The target is an integrase from a Betaproteobacteria bacterium.

Target sequence: MSRRRPKPVWERAYKGHVLWLGRQKLGKVSLAGEARYTWEAAGKAGATDDLDKAKKAVELAVLVADKQRDLFD

Starting antibody Fv, numbered sequentially along each chain: VH: EVQLVESGAEVVKPGASVKMSCKASGYDFSRKDLHWIKQTPGQGLEWIGAIFPDDGDTSYTQKFKVKATLTSDKSSSTAYMQLSSLTSEDSAVYFCARERRTDEEVKTYWGQGTSVTVSS VL: DIVMTQSPASLTVSLGQRATISCRASKSSSSDFSKEIHWYQQRPGQPPKLLIYLISNLASGVPARFNGSGSGTDFTLNIHPVEEEDAATYYCQHLGYPPFTFGSGTKLEIK

Predicted starting complex, target first:
């Protein structure tokens, strides 16, 4: 019987989004001002004017830090 | 099942403070922000603020930034709101609420409200 | 802060007819937040109940006679046909960026 691995899930928080793997917070995106997002994950951080780019930056930082690259299949 | 149970009604004097609670169950309390909403009698809803219990981060509507203080206790899964320097304008029902949003649905969960009456 | 202007403040509708409630945001946010509009129903003595999320999606258990629509800054809740149980107060809410402001409410009465 194979066991499916839990996958990271984005959840909305009060002014941003948090990436969760179960109870572990992997990273977050915060709205830092009008059309400005900051993100942080895996010891890295950045900023962008686009939510999707911020989310992808978090996911990439997590992927690079995690040698098991199937977290986001 | 998700439940939010708020503390009981308060009758308080002007100038005092009151601290109400919202006990959460049925989900991981630290993982999701909890919101507080004021409703005056016969009037609309006002968003007061939110707390993210994971790190204690808060956000407030400017009007409430001095009036309200949001805290939480992860070990008891309880959020708190303190209102200071009470006046008759603070007489209201106060709700705690959360949103659950997944790819498939959005749900909201609300406490039953805490009634605060400020009277001399 | 985004101000949600809701109209009318009060509405009386005959059983079986259409109730139309509008909500206008004081400014349009970016595409990331332009869809962050919810509608709530509140019966006396109860907390609000989610009816419509993200402009037009019915919440679980909400009858199809409720319909949400809109774009930009203008949003509408329609109830058709209106039934006796729909007598309540209705609120819109913007959830794009804090503060998450509500409209002032519309009290619906059935005659």
């Amino acid at each position: 019987m194979s066991r499916r691995r839990p996958k990271p899930v984005w959840e909305r928080a009060y002014k941003g989004h948090v990436l969760w793997l179960g109870r572990q917070k992997l990273g977050k995106v915060s709205l830092a001002g009008e059309a400005r997002y900051t993100w942080e994950a895996a010891g890295k951080a950045g900023a962008t004017d686009d939510l999707d780019k911020a989310k992808k930056a978090v996911e990439l930082a997590v992927l690079v830090a995690d040698k098991q690259r199937d977290l986001f299949d | 099942e998700v439940q939010l149970v708020e503390s009981g009604a308060e009758v308080v004097k002007p100038g005092a403070s009151v601290k109400m609670s919202c006990k959460a169950s049925g989900y991981d309390f630290s993982r999701k922000d909890l919101h507080w909403i004021k409703q005056t009698p016969g009037q609309g809803l006002e968003w007061i603020g939110a707390i993210f219990p994971d790190d204690g981060d808060t956000s407030y509507t400017q009007k409430f930034k001095v009036k309200a203080t949001l805290t939480s206790d992860k070990s008891s899964s309880t959020a708190y709101m303190q209102l200071s320097s009470l006046t008759s304008e603070d007489s209201a029902v106060y709700f705690c609420a959360r949103e659950r949003r997944t790819d498939e649905e959005v749900k909201t969960y609300w406490g039953q409200g805490t009634s605060v009456t400020v009277s001399s | 802060d985004i101000v949600m202007t809701q109209s009318p403040a009060s509405l009386t509708v005959s059983l079986g007819q259409r109730a139309t409630i509008s909500c206008r945001a004081s400014k349009s946010s970016s595409s990331d937040f332009s869809k962050e509009i919810h509608w709530y129903q509140q019966r006396p003595g109860q907390p609000p109940k989610l009816l419509i999320y993200l402009i037009s999606n019915l919440a679980s258990g909400v009858p199809a006679r409720f319909n949400g629509s809109g774009s930009g800054t203008d949003f509408t809740l329609n109830i058709h046909p209106v039934e006796e149980e729909d007598a309540a107060t209705y609120y819109c809410q913007h959830l794009g960026y804090p503060p998450f402001t509500f409209g002032s409410g519309t009290k619906l009465e059935i005659k």

All structures and binding effects here are computed predictions, not measurements.

## Design 1: VH 52

VH Phe52→Val shrinks a CDR-H2 residue resting against target Val18 and Trp20. Compared with the starting reference, this binder shows a large predicted gain in affinity and becomes the reference.

VH Val52 meets target Tyr14 instead. VH Arg98 and Arg100 form salt bridges to target Glu11, and VH Lys32 reaches target Trp20, while VH Arg31 and Asp54 lose their bridges. The smaller side chain probably lets VH settle differently.

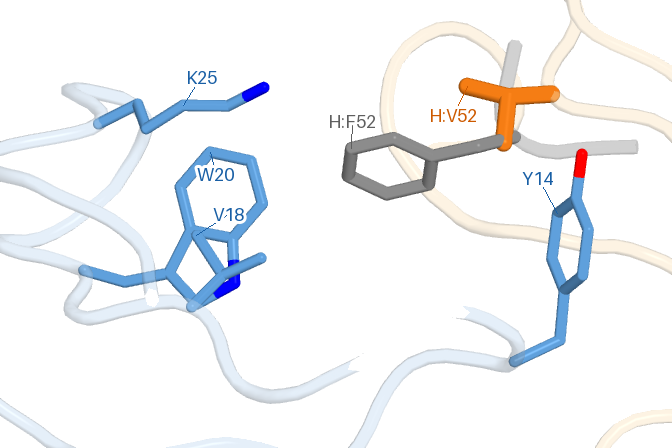
VH Phe52→Val, with the old side chain gray, the new one orange, and target Tyr14, Val18, Trp20 and Lys25 blue. Here and below, any dashes link polar atoms that lie close in one sampled model; the text follows the consensus of the predictions, so the two can differ.

## Design 2: VH 99, VL 29

VH Glu99→Leu and VL Ser29→Gly replace residues that graze target Glu11 and Glu34, respectively. The binder is now predicted to bind much less readily.

Neither new residue makes a lasting contact. The pose shifts and undoes the contacts VH Lys32, Arg98 and Arg100 had gained, which may explain the loss without singling out either mutation.

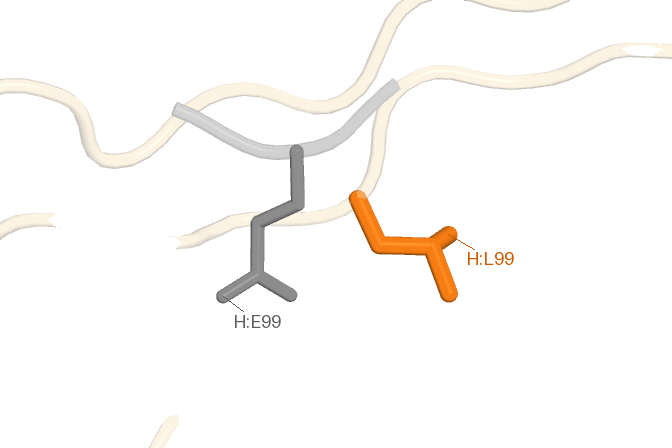
VH Glu99→Leu, with the old binder overlaid on the new pose and no target residue near enough to draw.

## Design 3: VH 101, VL 97

VH Arg101→Tyr changes a backbone partner of target Arg12, and VL Tyr97→Arg replaces a ring covering target Leu31, Gly33 and Glu34. I'd call the pair a loser for predicted binding.

VH Tyr101 keeps the backbone hydrogen bond, but VL Arg97 only skims its patch. A flexible, charged chain is probably a poor substitute for the ring.

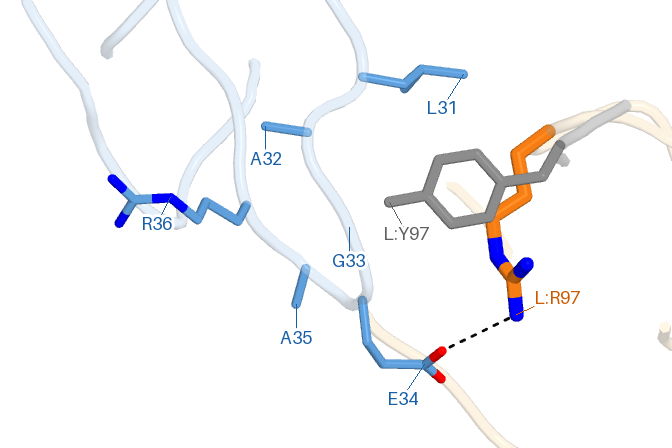
VL Tyr97→Arg beside target Leu31 through Arg36.

## Design 4: VH 102, VL 29 and 33

VH Thr102→Lys alters a contact with target Val9 and Glu11. VL Ser29→Glu sits near target Glu34, and VL Phe33→Pro removes a ring from target Leu31, Gly33 and Glu34. Once these are introduced, the modelled interaction weakens sharply.

The complex cannot be placed reliably, so charge repulsion and a distorted CDR-L1 are only guesses at the cause.

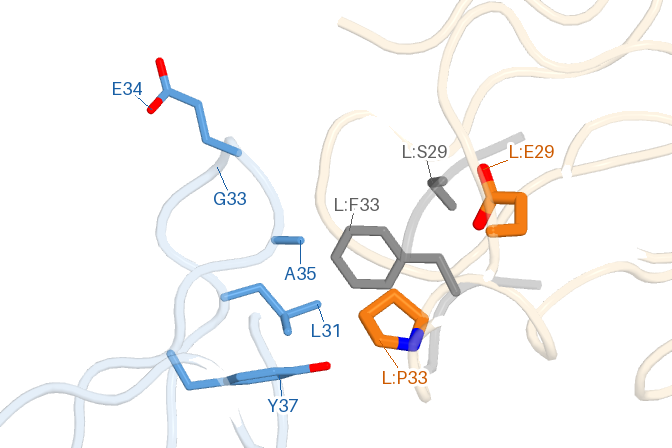
VL Phe33→Pro and Ser29→Glu with target Leu31, Gly33, Glu34 and Tyr37.

## Design 5: VL 30

VL Ser30→Gly removes a small CDR-L1 side chain touching target Ala35. This variant's affinity is estimated to be close to that of the reference, which stays. The contact fades, suggesting it contributes little.

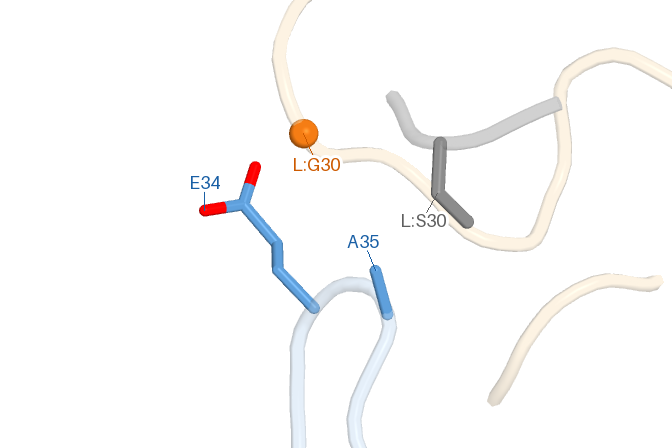
VL Ser30→Gly near target Glu34 and Ala35.

## Design 6: VL 33 and 100

VL Phe33→Tyr adds a hydroxyl to the ring on target Leu31, Gly33 and Glu34; VL Phe100→Tyr does likewise at target Tyr14. With both, the binder is expected to hold the target less firmly.

VL Tyr33 retains only target Glu34, and VL Tyr100 trades its packing for a hydrogen bond to target Arg12. VH Asp57 also loses its bonds to target Tyr14 and Lys15. The new contacts apparently fail to repay these losses.

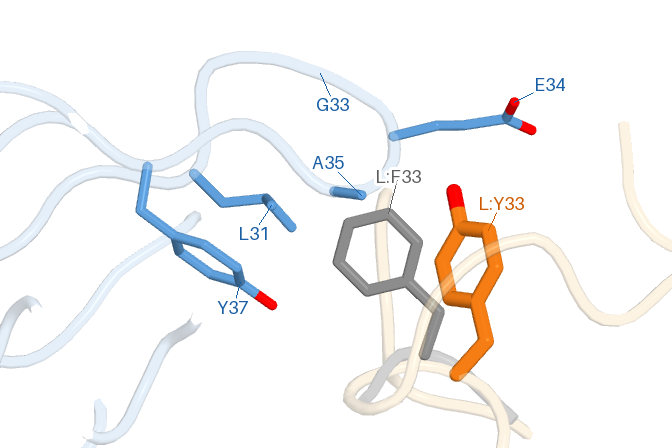
VL Phe33→Tyr with target Leu31, Gly33, Glu34 and Tyr37.

## Design 7: VL 33 and 100 again

VL Phe33→Tyr returns at the target's Leu31 patch, now with VL Phe100→Trp enlarging the ring on target Tyr14. Against the reference, the binder shows a predicted gain in affinity, and both mutations carry forward.

VL Trp100 spans target Arg12, Ala13 and Tyr14. VL Tyr33 hydrogen-bonds to target His17 and nestles among target Arg12, Leu31, Tyr37 and Leu51. Only VL 100 differs from design 6, so tryptophan outperforms tyrosine here, perhaps by also helping seat VL Tyr33.

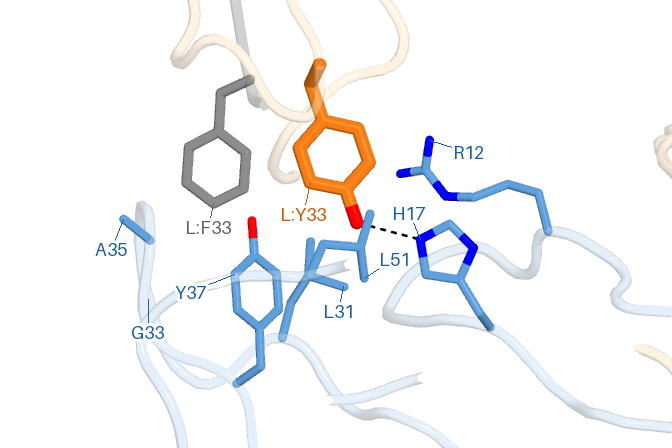
VL Phe33→Tyr with target Arg12, His17, Leu31, Tyr37 and Leu51.

## Design 8: VL 100

VL Trp100→Asp puts a short acid in place of the CDR-L3 ring covering target Arg12 through Tyr14. The binder is now predicted to bind less readily.

VL Asp100 scarcely reaches target Tyr14 and forms no bridge to target Arg12. Broad packing seems more useful here than a complementary charge.

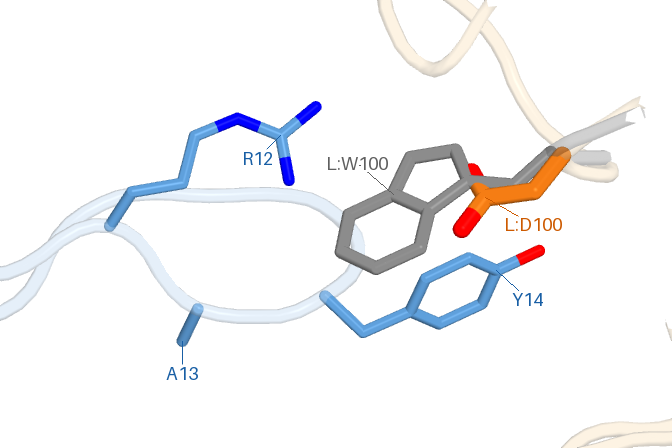
VL Trp100→Asp beside target Arg12, Ala13 and Tyr14.

## Design 9: VH 59 and 102, VL 97

VH Ser59→Ala removes a hydrogen bond to target Lys15, VH Thr102→Ile changes a contact with target Val9 through Glu11, and VL Tyr97→Phe trims the ring on the target's Leu31 patch. I'd judge the set a setback for predicted binding.

VH Ala59 and VL Phe97 still pack, but VH Ile102 disengages, and neighboring bonds to target Glu11 and Arg12 disappear. A loosened CDR-H3 is a plausible cause.

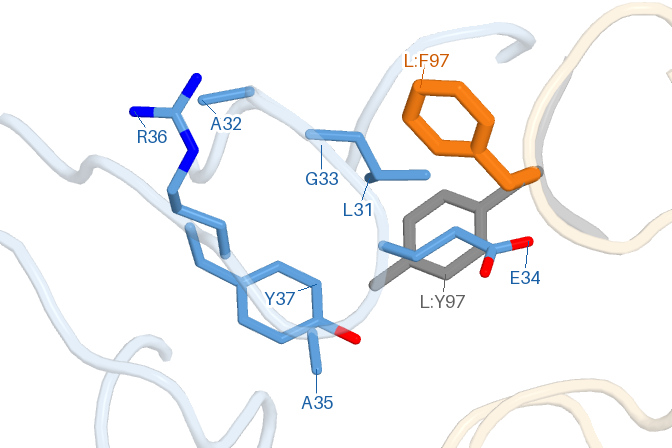
VL Tyr97→Phe beside target Leu31 through Tyr37.

## Design 10: VH 32 and 100, VL 30

VH Lys32→Tyr and VH Arg100→Tyr replace two salt-bridge partners of target Glu11, while VL Ser30→Pro changes a residue brushing target Glu34 and Tyr37. Once they are introduced, the modelled interaction is about as strong, and the reference stays.

Both tyrosines lie against target Glu11, and VH Tyr32 hydrogen-bonds to it. VH Arg31 gains a bridge there as VH Arg98 loses one, so the exchanges may cancel.

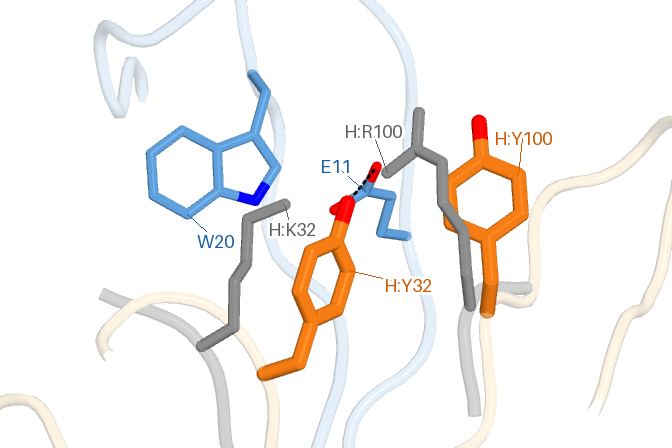
VH Lys32→Tyr and Arg100→Tyr with target Glu11 and Trp20.

## Design 11: VH 100 and 103, VL 97

VH Arg100→Asn removes a bridge to target Glu11, VH Asp103→Phe changes a residue grazing target Trp10, and VL Tyr97→Leu replaces the ring on the target's Leu31 patch. Affinity is estimated to be far below the reference's.

VL Leu97 keeps the patch, but neither new VH residue engages, and VH Arg98 also releases target Glu11. Unlike in design 10, nothing replaces those bridges, which may explain the drop.

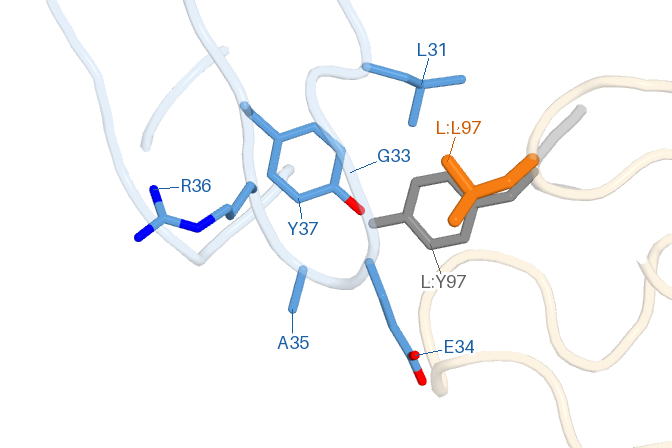
VL Tyr97→Leu near target Leu31, Gly33 and Glu34.

## Design 12: VL 30

VL Ser30→Asp adds charge where serine lightly touches target Glu34 and Tyr37. With it, the binder is expected to hold the target about as firmly, and the reference stays.

VL Asp30 hydrogen-bonds to the backbone of target Ala35, a gain possibly offset by the cost of shedding water.

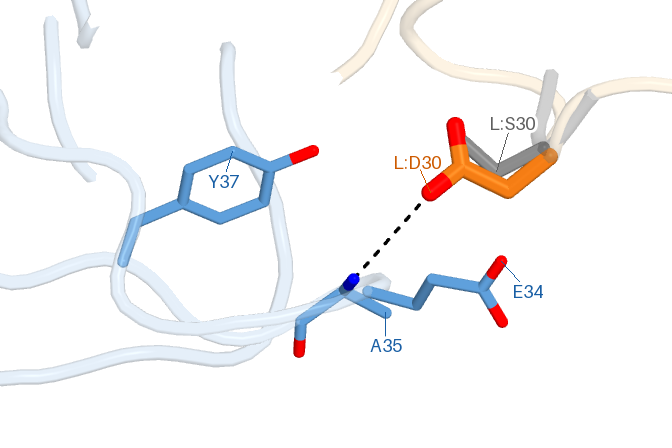
VL Ser30→Asp near target Glu34, Ala35 and Tyr37.

## Design 13: VH 99 and 101, VL 95

VH Glu99→Leu removes an acid grazing target Glu11. VH Arg101→Gln and VL Leu95→Lys change residues whose backbones bond to target Arg12. Compared with the reference, the binder shows a predicted gain in affinity, and all three carry forward.

Both backbone bonds survive, VH Asp103 adds another to target Trp10, and VH Glu104 reaches target Val9. Relieving repulsion between VH Arg101 and target Arg12 may help, but no mutation is isolated, and design 3 removes that charge without a net gain.

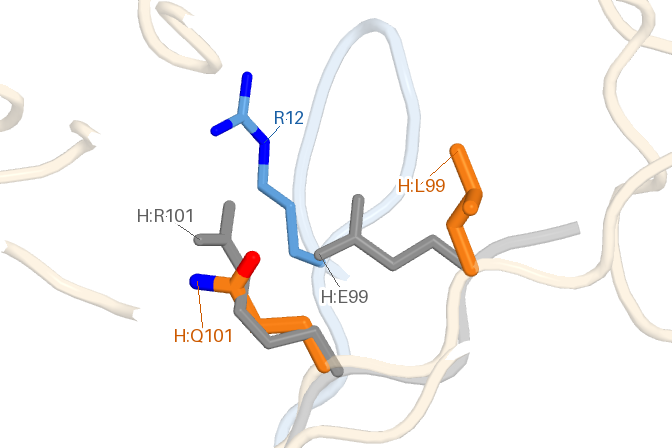
VH Arg101→Gln and Glu99→Leu with target Arg12.

## Design 14: VH 31, VL 32 and 98

VH Arg31→Trp alters a contact with target Trp20 and Arg23. VL Asp32→Ile replaces a hydrogen-bond partner of target Tyr37 and Leu51, and VL Pro98→Trp enlarges a residue on target Tyr14 and Leu31. The binder is now predicted to bind far less readily.

The new residues keep packing against target Trp20, Leu51 and Tyr14, respectively, but the hydrogen bonds vanish. Hydrophobic bulk apparently cannot replace them.

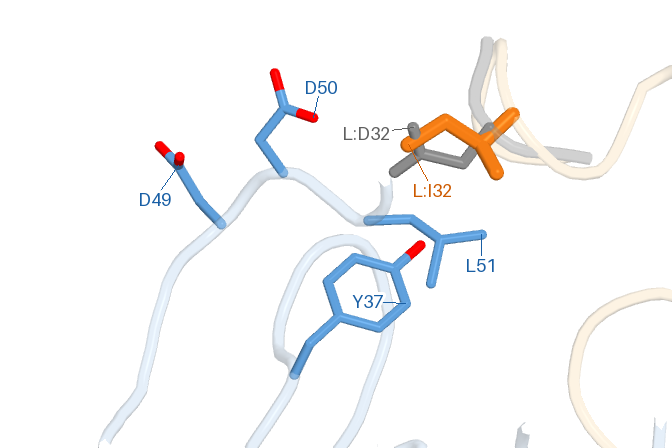
VL Asp32→Ile with target Tyr37, Asp49, Asp50 and Leu51.

## Design 15: VL 97

VL Tyr97→Trp enlarges the ring over target Leu31, Gly33 and Glu34. I'd call it neutral for predicted binding, and it is not kept.

The indole also reaches target Ala35 and Tyr37, but tyrosine seems to cover the useful surface already.

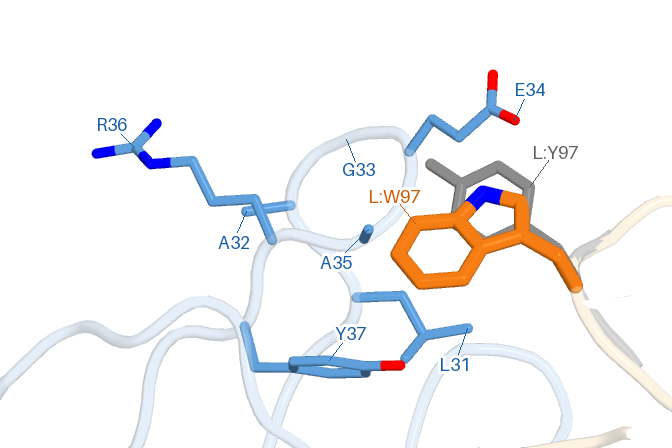
VL Tyr97→Trp beside target Leu31 through Tyr37.

## Design 16: VH 98, VL 97 and 99

VH Arg98→His replaces a salt-bridge partner of target Glu11. VL Tyr97→Leu revisits the target's Leu31 patch, and VL Pro99→Ala changes a residue skimming target Tyr14. Once these are introduced, the modelled interaction weakens.

VH His98 loses contact, VL Leu97 moves toward target Lys15 and Gly16, and CDR-L1 gives up contacts with target Leu31 and Leu51. The missing bridge and rearranged VL loops may both contribute.

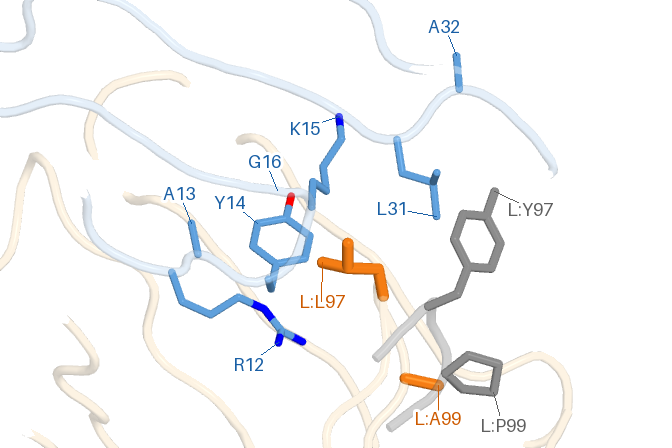
VL Tyr97→Leu and Pro99→Ala with target Tyr14, Lys15, Gly16 and Leu31.

## What the target wants

The best overall is design 13, carrying VH Phe52→Val, Glu99→Leu and Arg101→Gln with VL Phe33→Tyr, Leu95→Lys and Phe100→Trp. Its interface is confidently modelled, and its predicted binding is far better than the start's.

Final sequences: VH: EVQLVESGAEVVKPGASVKMSCKASGYDFSRKDLHWIKQTPGQGLEWIGAIVPDDGDTSYTQKFKVKATLTSDKSSSTAYMQLSSLTSEDSAVYFCARLRQTDEEVKTYWGQGTSVTVSS VL: DIVMTQSPASLTVSLGQRATISCRASKSSSSDYSKEIHWYQQRPGQPPKLLIYLISNLASGVPARFNGSGSGTDFTLNIHPVEEEDAATYYCQHKGYPPWTFGSGTKLEIK

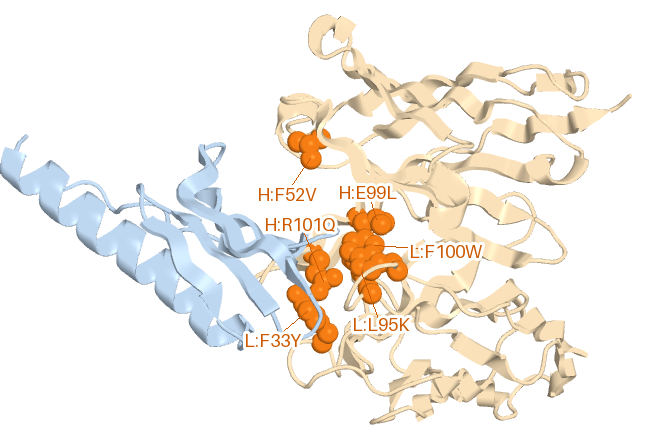
The final complex, with the target pale blue, the binder pale orange and the mutated side chains as orange spheres.

The predictions favor aromatic packing from VL: tryptophan at 100 over target Arg12 through Tyr14, tyrosine at 33 when paired with that tryptophan, and tyrosine or tryptophan at 97. In VH they favor a compact valine at 52 and basic or hydrogen-bonding partners for target Glu11, here VH Lys32 and Arg98. Less certainly, since the mutations come in groups, they favor VH Gln101 and Thr102 along the target's Val9 to Arg12 strand, and VL Asp32 against target Tyr37.

They disfavor stripping target Glu11 of partners, trading hydrogen bonds for hydrophobic bulk, and placing aspartate or tyrosine at VL 100. VL 30 tolerates change but shows no predicted benefit.